Nanobody mutations at the surface of Flavobacteriaceae ParE

The nanobody covers a surface of the plasmid stabilization system protein ParE, from Flavobacteriaceae, where a strand and neighboring helices present aromatic and aliphatic side chains among several glutamates. All structures and outcomes here are computed predictions, and none comes from a binding measurement.

Target sequence: MAGKQEKLVVEWTKTAEIQFFHILNYWTERNKSTRYAENLTELVWERTEFIAENPYASIEIVLQDVRKATLGHFSIFYRIGESKILIMAFWDNRQDPEKLYSILKNDNFR

Starting nanobody: QVQLQESGGGLVQAGGSLRLSCAASGNTDSVNFMGWYRQAPGKEREFVAAINLDGESIYADSVKGRFTISRDNAKNTVYLQMNSLKPEDTAVYYCASPSGRYWGQGTQVTVSS

A model of the two together, with the target as the first chain:
Amino acid sequence: MAGKQEKLVVEWTKTAEIQFFHILNYWTERNKSTRYAENLTELVWERTEFIAENPYASIEIVLQDVRKATLGHFSIFYRIGESKILIMAFWDNRQDPEKLYSILKNDNFR
Amino acid sequence: QVQLQESGGGLVQAGGSLRLSCAASGNTDSVNFMGWYRQAPGKEREFVAAINLDGESIYADSVKGRFTISRDNAKNTVYLQMNSLKPEDTAVYYCASPSGRYWGQGTQVTVSS
């Protein structure tokens, strides 16, 4: 499984994209500059490409076949599908972990 | 797969306006958050603006107040209204997802003084 050549397509749930956008917007407004958001977006792009190329490299957490990859103070939670990686959450590790568990337990997976 | 197609570029005098469009087609369920980037010859790609499905937007400081990003969710299309254009805005403009996963081919914007 690991090392198979064709990259999986990266897809984001609506929840995960909203989480990511809110983090970008929060820091852009606080800093009056998009520099942090631009840098973070590039890092996220690189990390999600790595995940697509190495989907089983990250540690599987207890919940529902969800895996966690870290990126600085953030965690990327994802599932592996037949032809895709589904990003379930983009999470600031300093936020309420109960809220994270609620998001990850939600069965509105599309 | 998602296809992104830009249109609306061209040549314009400084102080003028252009409106760029980006239509998304294919499996658009994976395209929620969209944005515009630009690249001038010999320079790195630069973020311009982004908008999510809820209509929240982010702008680079260099375009804030002059450019407006908007979207029509029924058409899966994002627009960039560019006013008060400057020669420094000359670049190829790309429509893209924030993750960089999907890119259009780009549309040239040239602002002459």
């Amino acid at each position: 499984m690991a090392g198979k050549q064709e990259k999986l397509v990266v897809e984001w749930t609506k929840t995960a994209e909203i989480q990511f956008f809110h983090i970008l917007n929060y820091w852009t407004e606080r800093n009056k500059s998009t520099r942090y958001a631009e840098n973070l977006t590039e890092l996220v792009w690189e990390r999600t490409e790595f995940i697509a190329e190495n989907p089983y490299a990250s540690i599987e957490i207890v919940l529902q076949d969800v895996r966690k990859a870290t990126l600085g103070h953030f965690s990327i939670f994802y599932r592996i599908g037949e032809s895709k990686i589904l990003i379930m959450a983009f999470w600031d590790n300093r936020q309420d972990p109960e809220k994270l568990y609620s998001i990850l337990k939600n069965d509105n997976f599309r | 797969q998602v296809q992104l197609q830009e249109s609306g570029g061209g040549l314009v005098q400084a102080g003028g306006s252009l409106r760029l469009s980006c239509a998304a087609s294919g499996n658009t369920d994976s395209v929620n958050f969209m944005g515009w980037y630009r690249q001038a010859p010999g320079k790195e790609r630069e973020f311009v603006a982004a908008i999510n499905l809820d209509g929240e937007s982010i702008y680079a400081d260099s375009v804030k107040g002059r450019f407006t990003i908007s979207r029509d969710n029924a058409k899966n299309t994002v627009y960039l209204q560019m006013n008060s254009l400057k020669p420094e805005d000359t670049a190829v403009y790309y429509c893209a997802s924030p993750s960089g996963r999907y890119w259009g081919q780009g549309t040239q914007v040239t602002v002459s003084s």

Numbering is sequential along each chain and follows no antibody scheme. All mutations are in the nanobody, and each round is compared with the parent, the best design up to that point.

Round 1. F33→W in CDR1 with R101→L in CDR3 ranks far lower. In the parent, F33 makes a backbone hydrogen bond to target E17 and lies against F20, F21 and L24, while R101 bonds to the backbone of target L8 and forms a salt bridge with E49. Leucine cannot supply those side-chain bonds, and tryptophan may crowd the helix, but the variant cannot be placed reliably.

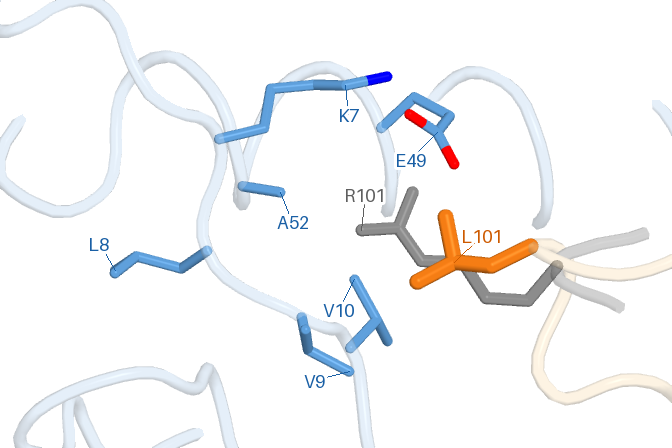
R101→L overlaid on the parent's pose near target L8 and E49, with the old side chain gray, the new one orange and target residues blue. Dashes in these pictures mark polar contacts in a single prediction; the text goes by what most predictions agree on, which may be fewer bonds.

Round 2. E56→S and Y59→S in CDR2, with S99→N in CDR3, rank far below the parent. E56 originally rests on target F21, while Y59 grazes target T34 and S99 grazes target W12 and W45. No dependable complex emerges, and these modest contacts do not explain the drop.

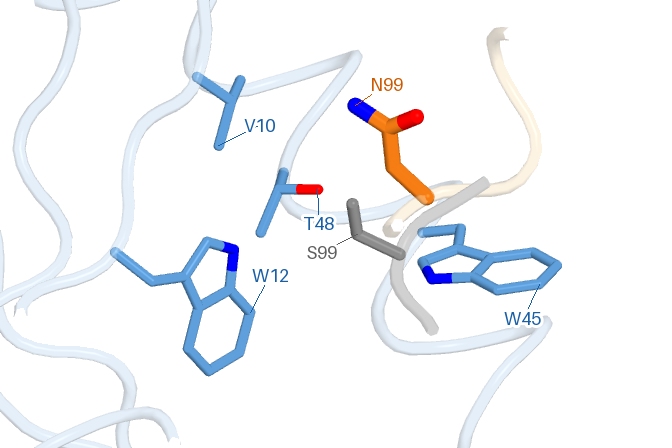
S99→N near target V10, W12 and W45.

Round 3. Combining F33→Q with the CDR2 mutations S57→A and I58→V lowers the rank sharply. S57 is peripheral, but I58 spans target F21, L24, N25 and T28. Shortening it while removing the F33 ring may leave this helix poorly covered, although the new arrangement is uncertain.

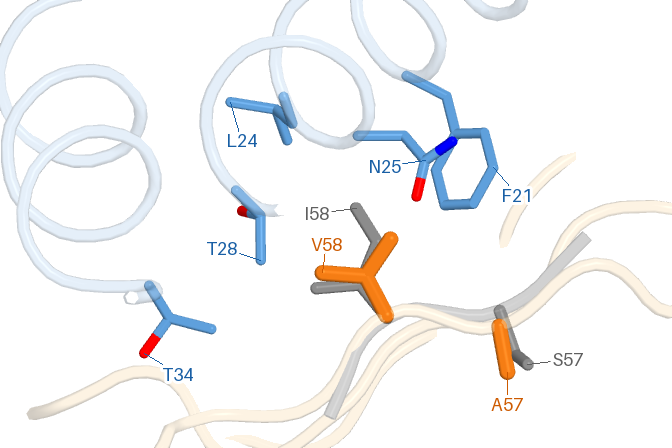
I58→V and S57→A beside target F21, L24, N25 and T28.

Round 4. I51→Y, S57→W and I58→Q, all in CDR2, rank much lower. Large rings replace two residues that only brush target F21, and a polar amide replaces the hydrocarbon of I58. Without a trustworthy pose, crowding and lost packing are both possible.

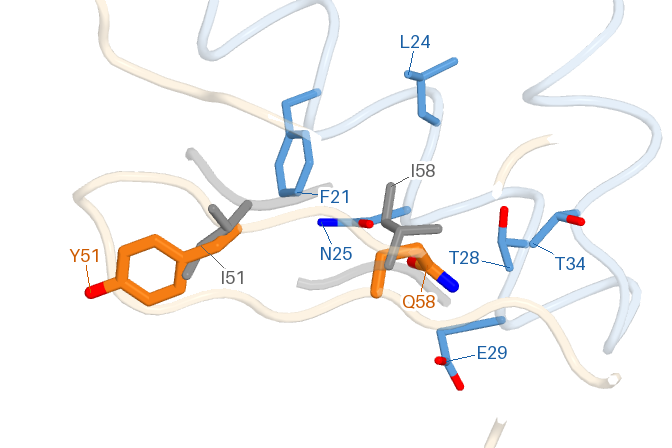
I58→Q and I51→Y with target F21, L24, N25 and T28.

Round 5. With N52→Q, S57→A and I58→V, the design again ranks far lower. N52 and I58 both lean on target F21 in the parent, so changing their lengths may spoil the fit around that ring. The new contacts cannot be assigned.

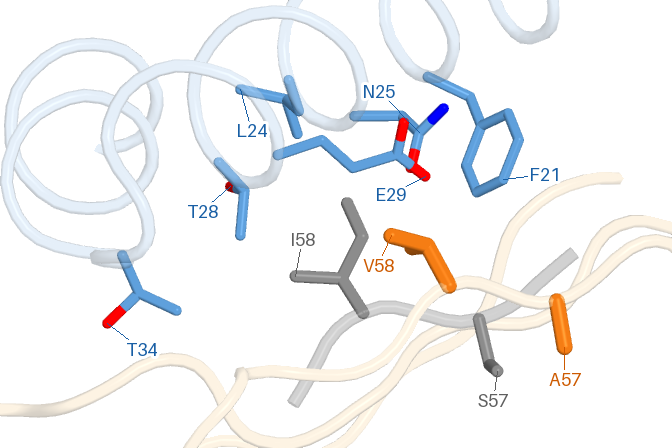
I58→V and S57→A near target F21, N25 and T28.

Round 6. F33→K paired with G100→V in CDR3 falls far below the parent. Lysine brings a charge to a position facing target F20, F21 and L24 as well as E17, and valine adds bulk where glycine skims target W45. Either could account for the lack of a reliable pose.

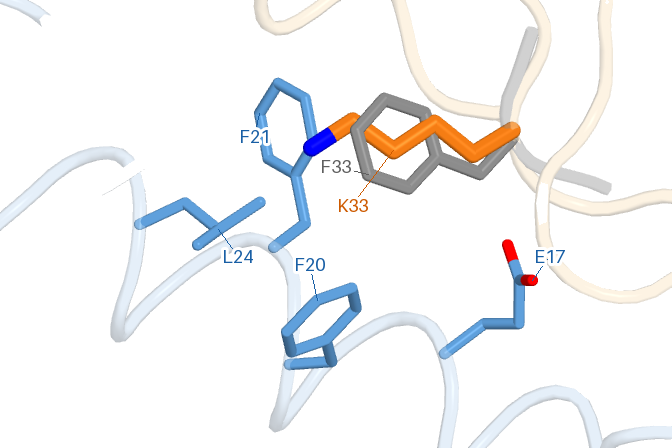
F33→K overlaid on the parent's pose among target E17, F20, F21 and L24.

Round 7. F33→N, L53→I and P98→T, one in each CDR, rank far higher and form the new parent. N33 gives up target F20 and L24, but keeps F21 and adds hydrogen bonds to E17. Where L53 and P98 had no steady partner, I53 meets target K14 and I18, and T98 makes a backbone hydrogen bond to target W45. S99 also bonds to W45, while S30 loses its packing against target E11. The added bonds and packing plausibly help, but no single mutation can be credited.

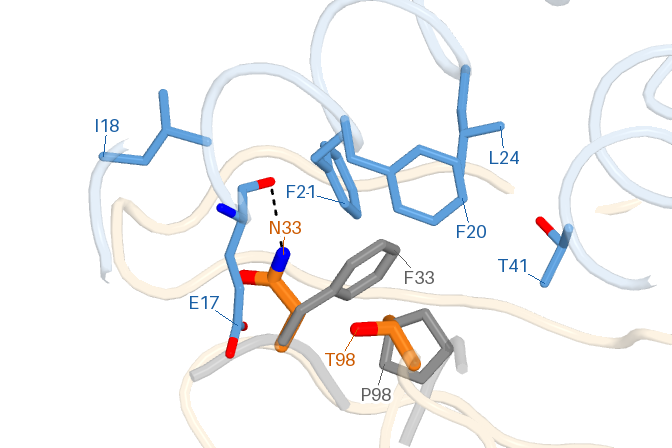
F33→N and P98→T with target E17, F20, F21 and T41.

Round 8. S30→Y in CDR1 with S99→R ranks far lower. The parent's S30 sits lightly against target E11, and S99 has a backbone bond to target W45. The larger side chains may not fit, though the prediction is too uncertain to show this.

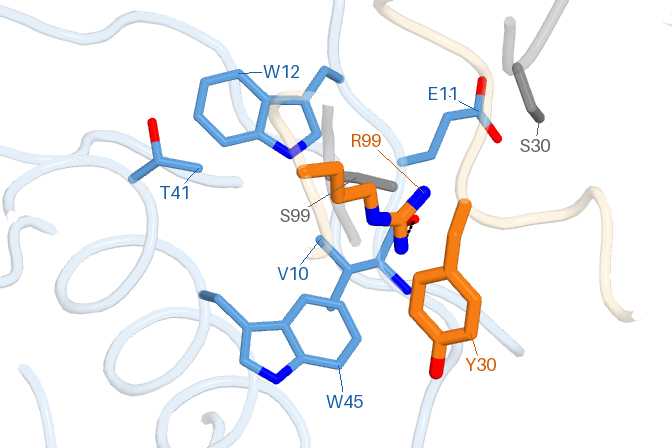
S99→R and S30→Y near target E11, W12 and W45.

Round 9. A much lower rank follows N52→W, D54→L and I58→F. D54 only grazes target I18, whereas N52 and I58 both contact target F21. Two new rings may overfill that space, but no convincing complex is predicted.

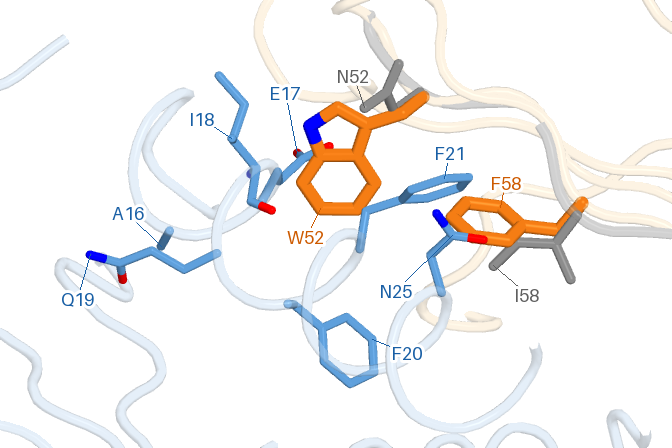
I58→F and N52→W overlaid on the parent's pose near target I18, F21 and N25.

Round 10. S99→F alone ranks far lower. The backbone bond from position 99 to target W45 disappears, and the ring settles on target F21 and L24. T98 and framework W103 also lose their contacts with W45, although N32 gains target K14. Accommodating the ring appears to displace CDR3.

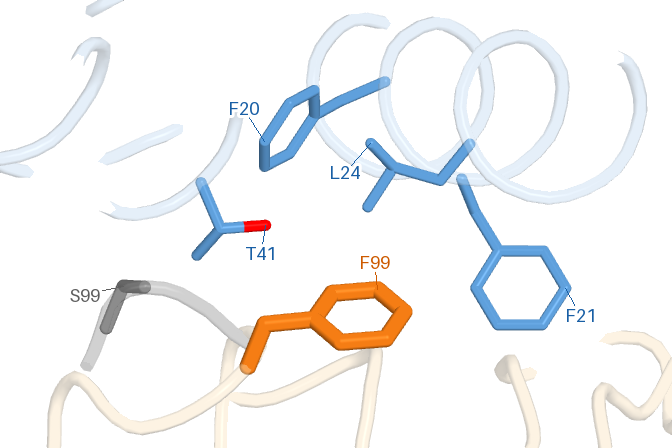
S99→F, with the parent overlaid on the new pose, near target F20, F21 and L24.

Round 11. G100→T ranks higher and is carried forward. Glycine hardly reaches target W45, whereas threonine rests on target V10 in the strand. S99 trades its bond to target W45 for a backbone bond to W12 and a hydrogen bond to E17, and N32 gains a backbone bond to target E17. The small branched side chain seems to help seat both loops.

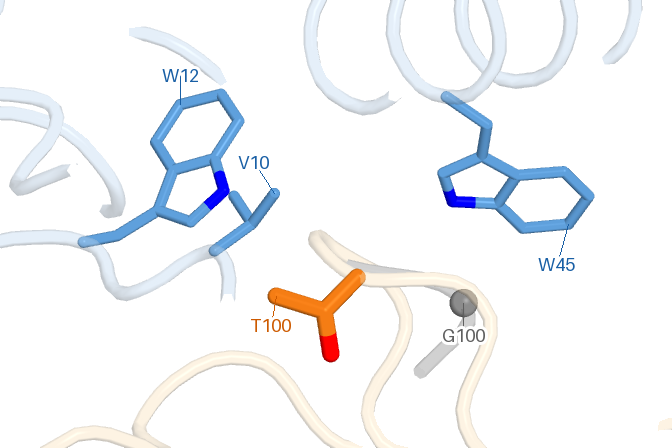
G100→T beside target V10, W12 and W45.

Round 12. S99→T lowers the rank. Threonine keeps serine's bonds to target W12 and E17 and adds contact with F20, but binder N27 loses its hydrogen bond to target E11. Even one extra methyl group may shift the nanobody.

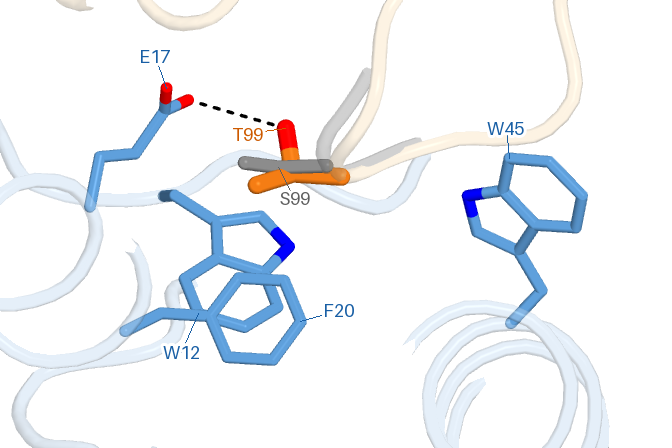
S99→T among target W12, E17, F20 and W45.

Round 13. S30→L with R101→I ranks far below the parent. There, S30 touches target E11, and R101 lies on target W45 while pairing with E49. Hydrocarbon side chains are probably poor partners for these glutamates, but the variant has no reliable placement.

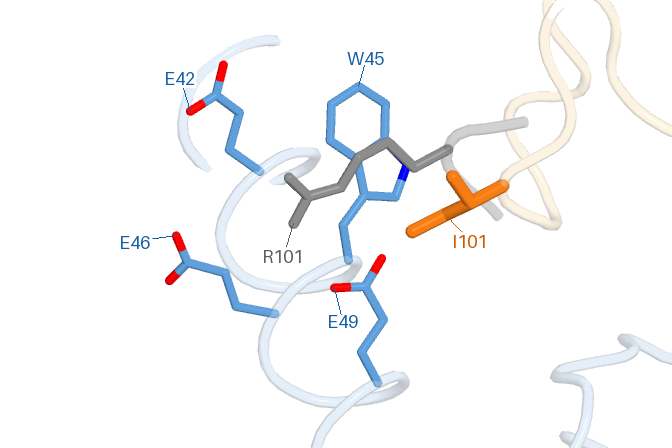
R101→I overlaid on the parent's pose near target W45 and E49.

Round 14. S99→W ranks far lower. The indole contacts target W12 and F20, but serine's hydrogen bonds to W12 and E17 are gone. So are the links from binder N27, T98 and T100 to target E11, W45 and V10, respectively, which again suggests too little room.

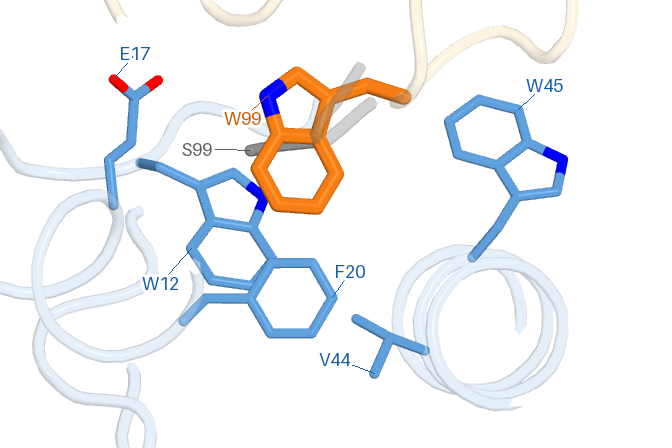
S99→W among target W12, E17, F20 and W45.

Round 15. Together, S30→D, T98→V and S99→F rank much lower. D30 puts a negative charge beside target E11, and F99 lies against target W12, E17 and F20 without serine's hydrogen bonds. V98 keeps the backbone bond to target W45. Elsewhere, N32 loses its backbone bond, T100 its packing and R101 its salt bridge. Round 10 makes F99 a likely contributor.

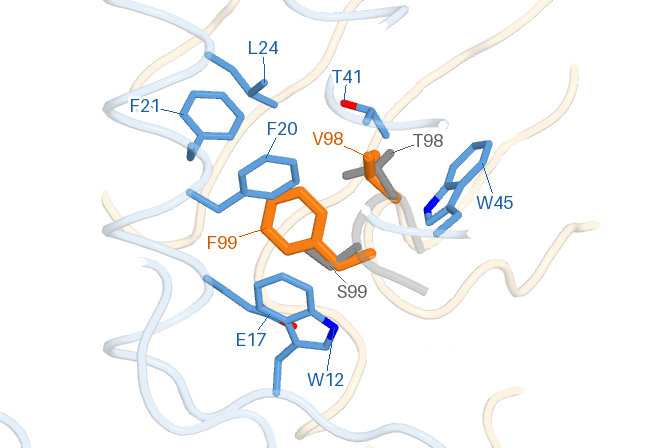
S99→F and T98→V with target W12, E17, F20 and W45.

Round 16. E56→D with T98→V ranks higher and becomes the parent. Position 56 exchanges a hydrogen bond to target H22 for contact with F21. V98 retains the bond to target W45, which runs through the backbone and needs no hydroxyl. These contacts do not clearly explain the gain.

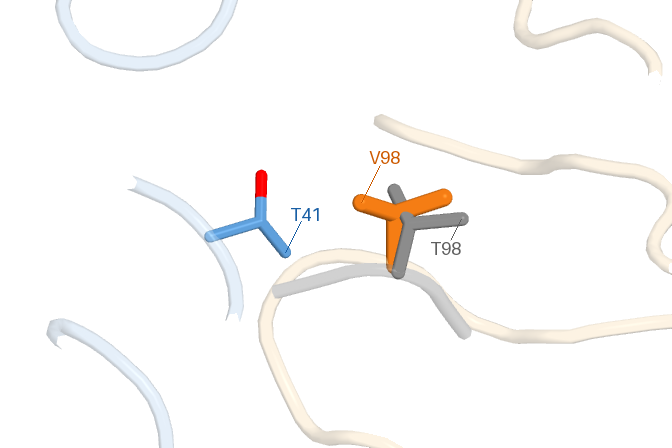
T98→V beside target T41.

Round 17. D29→R in CDR1 leaves the rank about level, and the parent stays. Arginine turns a like-charge approach to target E11 into a salt bridge, but comes close to the positive target K84. The two effects may cancel.

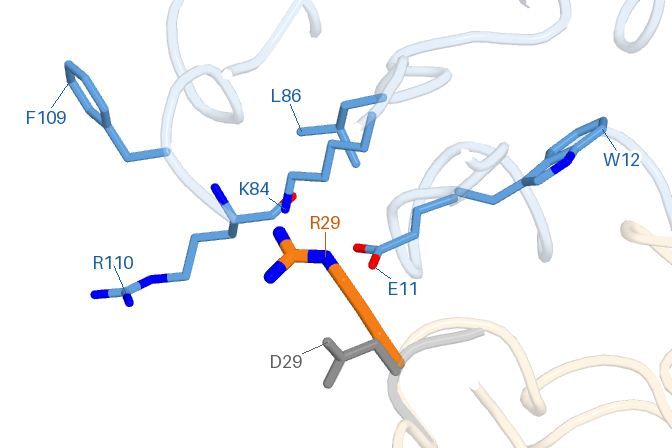
D29→R near target E11 and K84.

Round 18. I51→A with D56→E ranks about the same and is not kept. Position 51 remains marginal to target F21. E56 touches that ring and recovers the bond to target H22, while I53 loses target K14. The tolerated reversal hints that V98 matters more in round 16, though I51→A clouds the comparison.

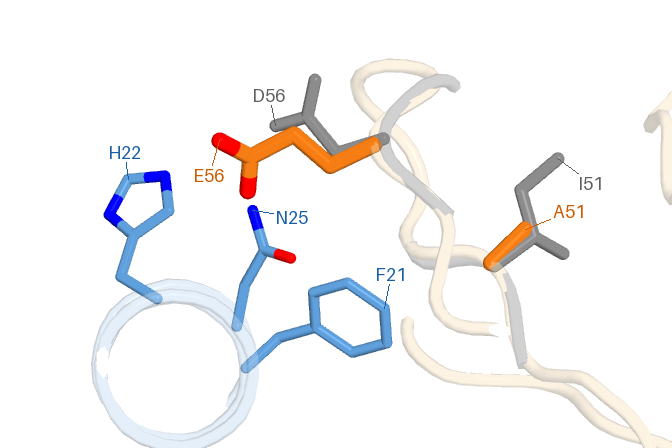
D56→E and I51→A near target F21, H22 and N25.

Round 19. The CDR2 mutations A50→K, D54→T and I58→L rank far lower. K50 still meets target F21, T54 loses a faint contact with target I18, and L58 keeps target L24 and T28 but releases F21 and N25. In CDR1, S30 and N32 lose hydrogen bonds to target W12 and E17, suggesting that the disturbance spreads across the interface.

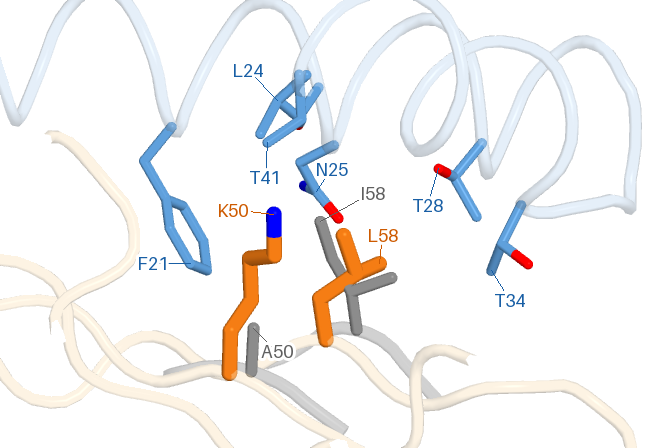
I58→L and A50→K with target F21, L24, N25 and T28.

The best design is that of round 16. It carries F33→N, L53→I, E56→D, P98→V and G100→T, ranks far higher than the start, and has a confidently predicted interface.

Final nanobody: QVQLQESGGGLVQAGGSLRLSCAASGNTDSVNNMGWYRQAPGKEREFVAAINIDGDSIYADSVKGRFTISRDNAKNTVYLQMNSLKPEDTAVYYCASVSTRYWGQGTQVTVSS

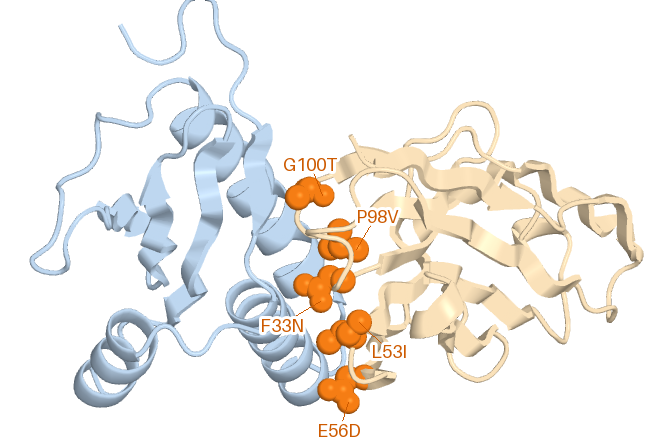
The final complex, with the target pale blue, the nanobody pale orange and side chains that differ from the start as orange spheres.

The predictions favor a binder that meets target W12 and E17 with small polar residues: serine at 30 and 99, and asparagine at 32 and 33. Around these hydrogen bonds they favor compact branched side chains, with I53 on target K14 and I18, I58 along the target helix from F21 to T28, and V98 and T100 in CDR3. Target W45 takes a backbone bond from V98 and packing from R101 and W103, while R101 also pairs with target E49 and framework F47 covers target T34 and E38.

The clearest thing to avoid is a side chain larger than serine at 99. Every variant replacing I58 or R101 also ranks far lower, although always with other mutations present. Binder positions 29, 51 and 56 appear more tolerant. On this surface, the predictions favor preserving the hydrogen bonds of CDR1 and CDR3 over adding aromatic bulk.